Engineer: The target is a bacterial DNA mismatch endonuclease, the patch repair protein.

Target sequence: MEPLETTPAVRARMSKQSSRDTQVELALRRALYAAGLRYRVHRRPVRGVRREADIVFVSARVAVFVDGCFWHGCPEHATWPKRNAEFWRTKIEGNRSRDLDTDTRLAEAGWLAVRVWEHESAEAAAERVRAVVELRRAAH

Starting minibinder: MREALLDIILQYVSQAYNYFKEKVRKSGGKLSKDDIKRMRRVVRRYFREIAELLRKLERLERR

In silico complex, binder last:
Amino acid sequence: MEPLETTPAVRARMSKQSSRDTQVELALRRALYAAGLRYRVHRRPVRGVRREADIVFVSARVAVFVDGCFWHGCPEHATWPKRNAEFWRTKIEGNRSRDLDTDTRLAEAGWLAVRVWEHESAEAAAERVRAVVELRRAAH
Amino acid sequence: MREALLDIILQYVSQAYNYFKEKVRKSGGKLSKDDIKRMRRVVRRYFREIAELLRKLERLERR
């Protein structure tokens, strides 16, 4: 017995995961700001890379992406409907391939991509981001 | 702070691996001299920063 289409819960999750300013993103931004860090939001770190980062630290060259568990294939939380499994697998694999290409291009431009899953604690994610930003600001 | 340092170090190692793998894949195994120079610069930066993060972790462990 396989469902023919998505349930309301799945549709709500898909819609939430595709939008800016998710609850985790906002909590992360608040934690970083409280820690004295200043950043830009929803910016392309490098002009030649057609992908916005959710949080950008320009001087440290750190780009933060908050990845939805469903769309980016979180190993702990990603679930896919059995019907149309090939469609969903292809879509998730395309997202992961794009993320890899993004990370590669950023690395060659001297940027670090920090990826944060939406299921992560905003406080823990902020500690990770802060550690990298401070490290890169000190490395001159 | 200890967990955050371990997590970001793991992310660095993963990104260094993925970067190398992607460059080799895209080149079909035929890396140009320019590719190799760029790869050397990028990988060197990853591991330099890993070493710095490990040094910070070492300082935390002295407590």

Analyst: All structures and binding outcomes here are computed, not measured.

Engineer: Is binding tighter or looser after Q11L/K33E/R63Q in the binder?

Analyst: Predicted to be looser. Binder Q11 hydrogen-bonds to the target's R128 and A113 backbone. Leucine can do neither, and here it only grazes the surface. Binder A4 and D7 also lose their packing, while positions 33 and 63 stay off the interface. Giving up polar bonds without a snug fit in return may explain it. The starting design remains the baseline.

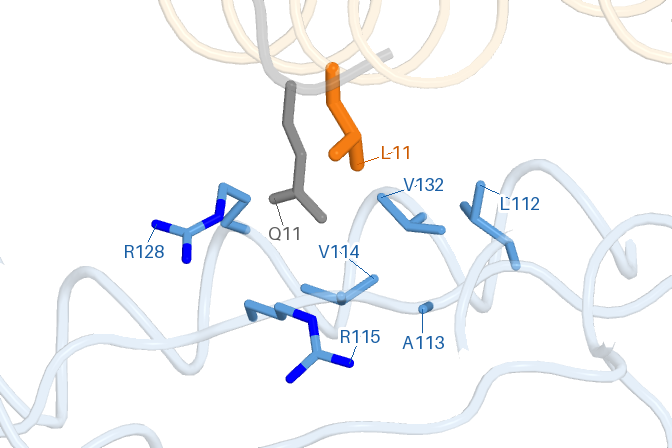
Q11L near target A113, V114 and R128, with the old side chain gray, the new one orange and target residues blue. Dashes in these pictures mark polar contacts in a single prediction; the description keeps to bonds found in a majority of the models.

Engineer: Any binding benefit from M1S/A4K/R38T?

Analyst: No predicted benefit, no harm. Binder K4 gains a salt bridge to target E127, T38 still lies against target E108, and S1 has no lasting contact. But binder Q11 loses its bond to the target's A113 backbone, so gains and losses may cancel. The baseline stays.

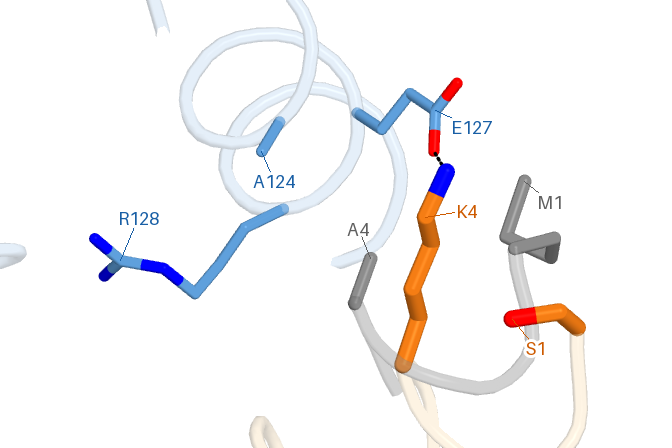
A4K and M1S near target E127 and R128.

Engineer: Does L10E/Q15R/K21R gain or lose affinity?

Analyst: It loses a great deal in the prediction. Binder R15 forms a salt bridge with target D103 but brings its positive charge close to target R115. The pose shifts, and binder Y19 loses its hold on target E108. Positions 10 and 21 make no steady contact, so I suspect the long, charged arginine fits poorly.

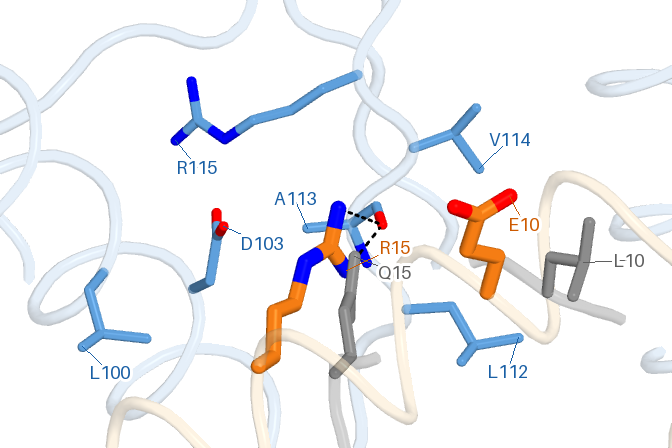
Q15R and L10E with target D103, A113 and R115.

Engineer: Rank I8A/Q11L/E49D against the baseline.

Analyst: The variant is predicted to bind more strongly and becomes the baseline. Binder L11 now packs against target V114, a hydrophobic partner, while A8 only brushes target V132, where isoleucine rested. The shorter D49 keeps the salt bridge to target R136, and binder Q15 gains a hydrogen bond to target D103. Q11L also appears in a weaker candidate, so context matters: perhaps a smaller residue at 8 lets the helix settle and the leucine reach its partner.

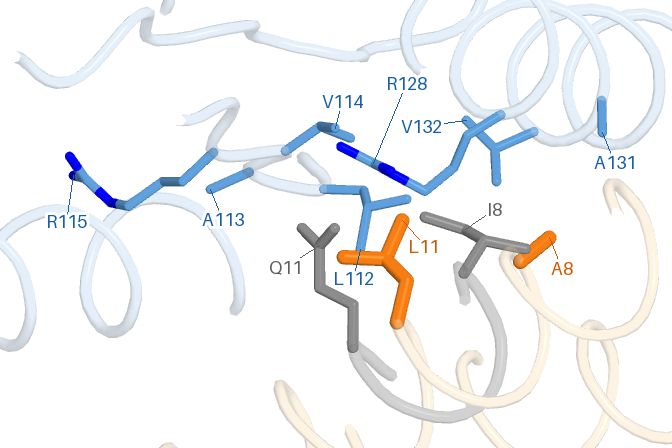
Q11L and I8A near target V114, R128 and V132.

Engineer: Tighter or looser with M1S/E22N/R38K?

Analyst: Tighter, as modelled, so these carry forward too. Binder E22, on the first helix, sits near the equally negative target D101. Asparagine removes that repulsion, stays against target L100 and hydrogen-bonds to target T104. Binder S1 adds a bond to target E127, while K38 touches target E108 without arginine's salt bridge. Charge relief is a plausible cause, though no replacement is isolated.

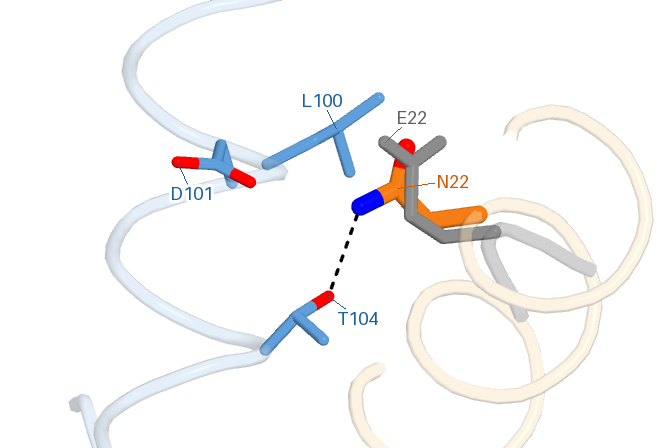
E22N beside target L100, D101 and T104.

Engineer: Does V42G/R45M/K56H offer any benefit?

Analyst: None; it is a predicted liability. Binder V42, on the second helix, packs against target A107 and E108. Glycine loses that contact and also tends to destabilize helices. Binder M45 reaches target G110, apparently too little to compensate, and position 56 still only skims target L135. Binder Q15 also loses its bond to the target's backbone.

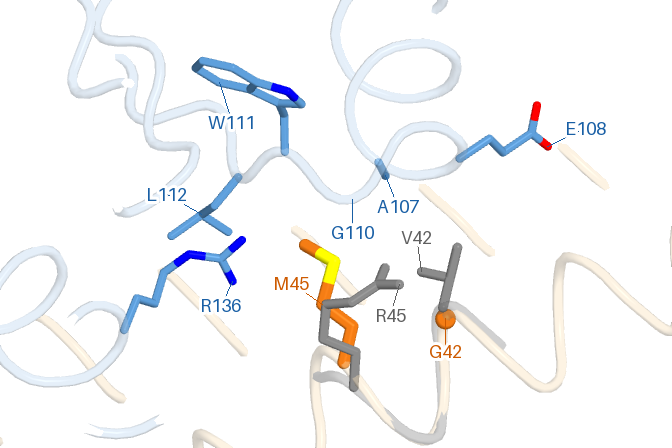
R45M and V42G near target A107, E108 and G110.

Engineer: Is affinity gained or lost with Y19Q/R41Q/L53T?

Analyst: Predicted affinity drops sharply. Binder Y19 lies across target T104, A107 and E108 and hydrogen-bonds to E108. Glutamine touches only target D103 and T104, and nearby binder K23 loses packing too. Binder T53 hardly reaches target L135, which leucine covered, and Q41 gives up a faint contact. Both helices lose contact surface, which probably explains the drop.

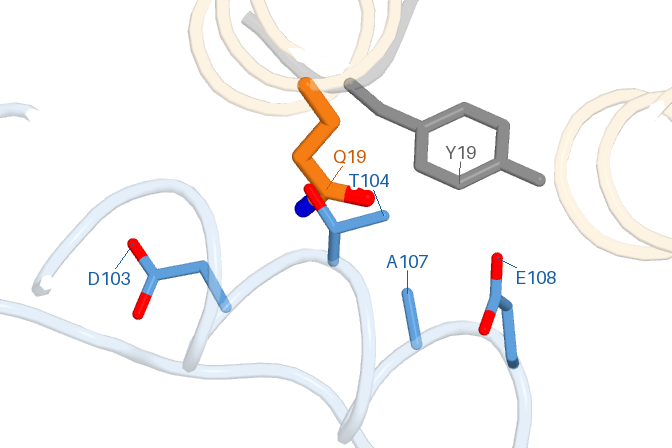
Y19Q against target D103, T104, A107 and E108.

Engineer: Which binds more strongly, L11W/Q15R/Y19H or the baseline?

Analyst: The baseline, by a wide predicted margin. Binder W11 does make contacts, packing on target V114 and R115 and bonding to the A113 backbone. But binder R15 trades glutamine's hydrogen bonds for a salt bridge to target D103, and H19 loses target A107 and the bond to E108. Those losses likely outweigh anything tryptophan adds.

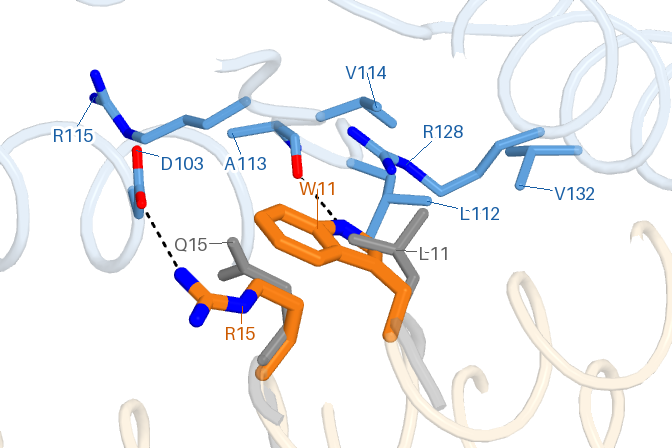
L11W and Q15R near target D103, A113, V114 and R115.

Engineer: Does L31P/K37R/E61I tighten or loosen binding?

Analyst: Neither, really, in the model. None of these binder positions holds a contact with the target before or after. The proline falls in a loop, where it is usually easier to accommodate than in a helix. The baseline stands.

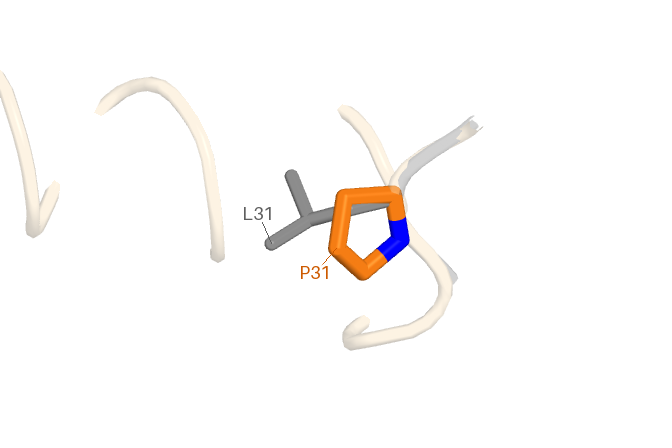
L31P, with no target residue close enough to draw.

Engineer: Is there any benefit from V24E/L54I/R59E?

Analyst: No benefit or harm is predicted. All are on the binder's helices but off the interface, so the added negative charge has no direct partner. Binder K23 stops packing against target E108, at no evident cost. The baseline is unchanged.

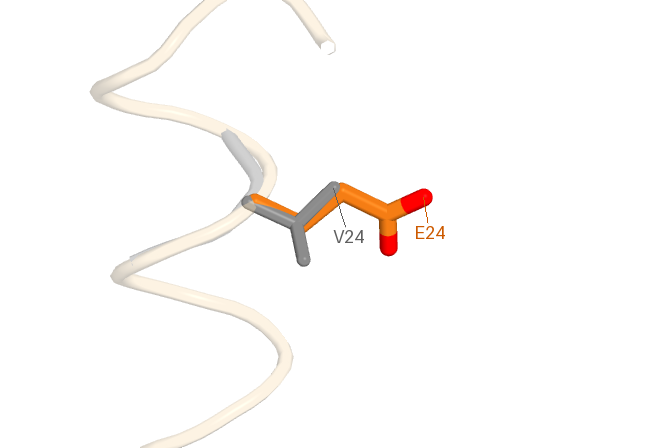
V24E, with no target residue within drawing range.

Engineer: Does S1N/R45I/L60T gain or lose affinity?

Analyst: Neither; computed affinity is conserved, and the baseline stays. Binder N1 lacks serine's bond to target E127, suggesting that bond is dispensable. Position 45 remains peripheral, just brushing target R136, and position 60 touches nothing steadily. Binder Y46 gains a bond to the target's W111 backbone, which may offset any loss.

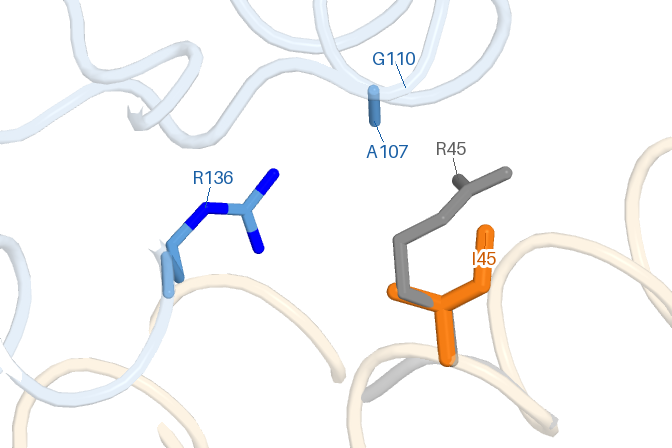
R45I near target A107, G110 and R136.

Engineer: How does Y46A/D49V/E52L rank against the baseline?

Analyst: The baseline appears far stronger in the prediction. Binder A46 cannot reach target L112 as tyrosine does. Binder V49 still touches target L135 but has no charge to pair with R136, and L52 loses the contact with L135. On the other helix, binder L11 comes off target V114. Weakening the second helix's grip seems to unsettle both.

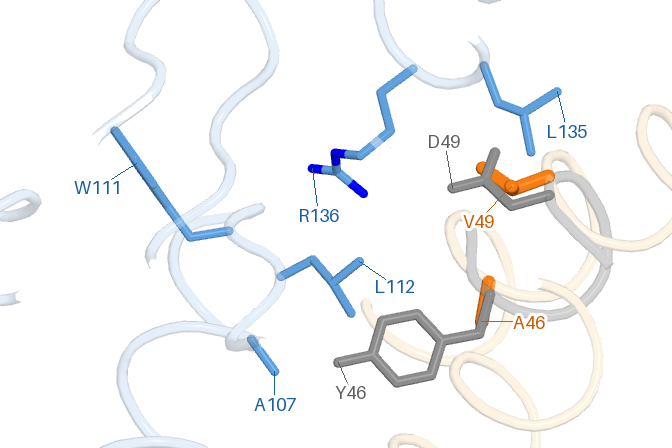
D49V and Y46A near target L112, L135 and R136.

Engineer: Tighter or looser after A8F/N18K/N22V?

Analyst: Much looser, by prediction. Binder F8 presses against target R128, A131 and V132, yet its neighbors A4, D7 and L11 all lose their packing, as if the ring props the helix away. Binder V22 cannot hydrogen-bond to target T104, while K18 keeps the contact with target L100.

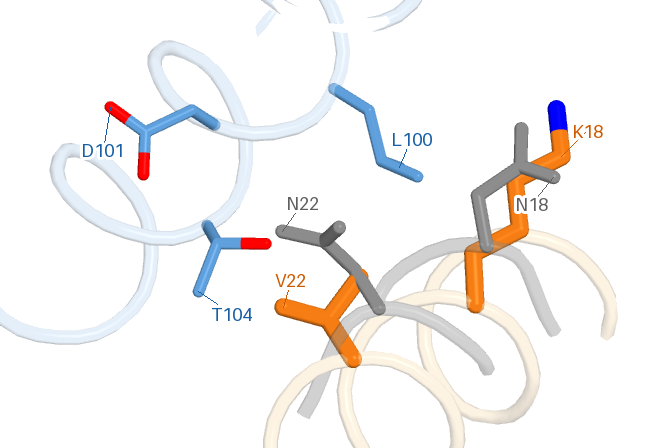
N22V and N18K beside target L100, D101 and T104.

Engineer: Any gain from D7W/R45Q/D49N?

Analyst: None; it is a severe predicted liability. Binder W7 lies on target R128 just as aspartate does, and Q45 drops only marginal contacts. Binder N49 keeps aspartate's shape but loses the salt bridge to target R136. Binder L11 and Y46 lose their packing as well. I suspect the missing charge, though it does not change alone.

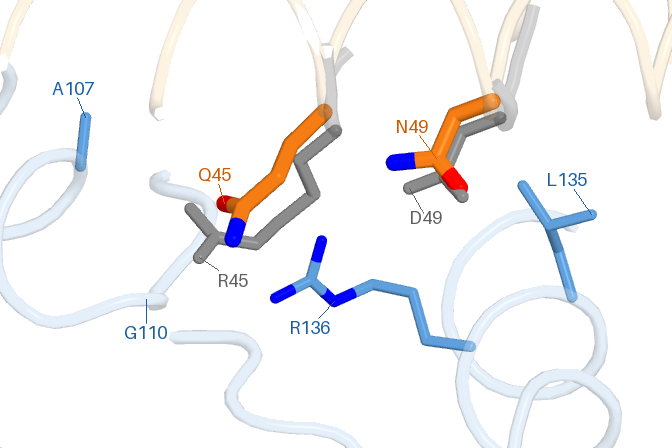
D49N and R45Q near target L135 and R136.

Engineer: Does affinity rise or fall with N18Y/N22L/R25N?

Analyst: It is expected to fall. Binder Y18 and L22 both rest on target L100, but leucine cannot make asparagine's hydrogen bond to target T104. Binder N25 loses a glancing contact with target S97, and Y19 slips off target A107. Extra hydrophobic bulk here seems a poor substitute for the polar fit.

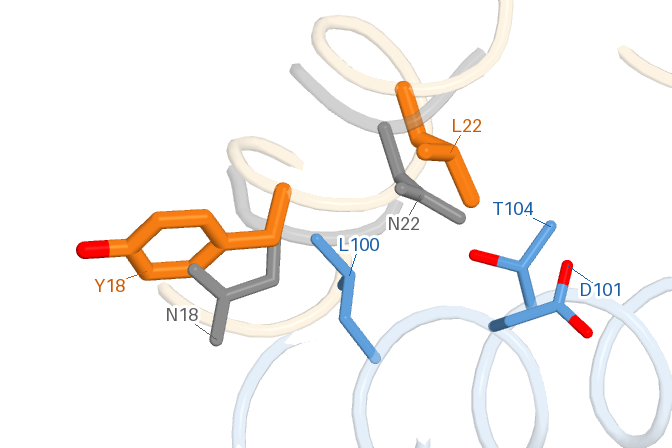
N22L and N18Y beside target L100, D101 and T104.

Engineer: Rank A8L/V42Y/D49Y against the baseline.

Analyst: The baseline is predicted to be far stronger. The variant has no reliable pose, so contacts cannot explain the result. Each replacement enlarges a binder residue facing the target, and Y49 removes the charge that pairs with target R136. Crowding and lost charge are only guesses.

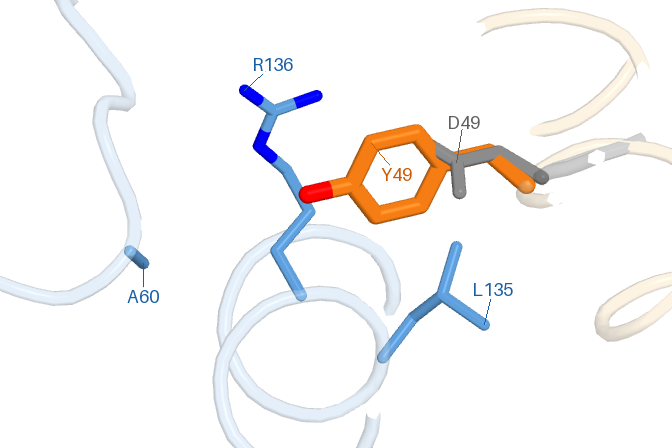
D49Y near target A60, L135 and R136, with the variant laid onto the earlier design's pose.

Engineer: And Q15E/N22L/D49Y, tighter or looser?

Analyst: Far looser, as predicted, and again the placement is too uncertain to read contacts. In the baseline pose, binder E15 would put a negative charge beside target D103, L22 could not bond to target T104, and Y49 could not form the salt bridge to target R136. Any of these might contribute.

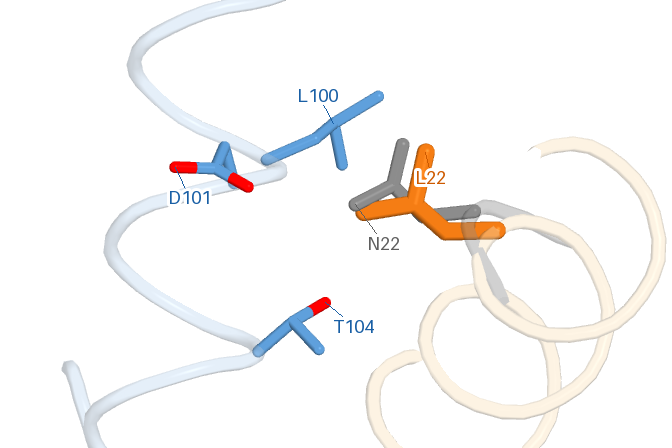
N22L near target L100, D101 and T104.

Engineer: Which design comes out best?

Analyst: The baseline carrying M1S/I8A/Q11L/E22N/R38K/E49D. It is predicted to bind better than the start, with a confidently modelled interface.

Final sequence: SREALLDAILLYVSQAYNYFKNKVRKSGGKLSKDDIKKMRRVVRRYFRDIAELLRKLERLERR

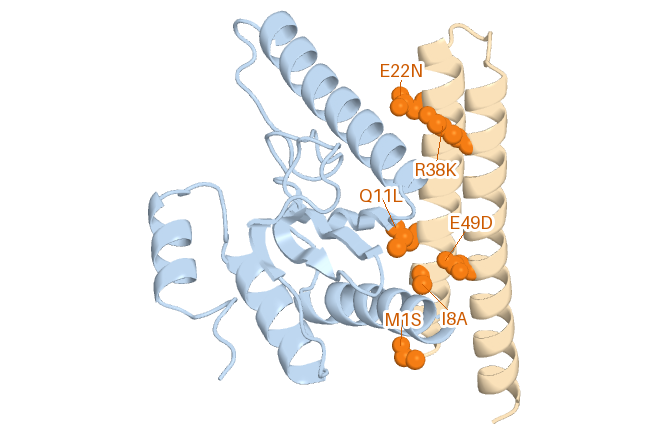
The final complex, with the target pale blue, the binder pale orange and side chains that differ from the start as orange spheres.

Engineer: What does this target want from a binder?

Analyst: Replacements come in groups, so individual roles are inferred. On the binder's first helix, the predictions favor a small residue at 8 together with leucine at 11 against target V114, and tyrosine at 12 over target L112, V132 and L135. They favor glutamine at 15 for target D103 and the A113 backbone, tyrosine at 19 across target T104, A107 and E108, and a neutral hydrogen-bonding residue at 22 for target T104. Binder K23 and K26 pair with target E108 and D101.

On the second helix, they favor valine at 42 against target A107 and E108, tyrosine at 46 on target L112, an acid at 49 for target R136, and leucine at 53 on target L135. Binder positions off the interface mostly tolerate change. The predictions argue against bulk at 8, charge at 15, hydrophobic residues at 22, shrinking 19, 42, 46 or 53, and removing the negative charge at 49.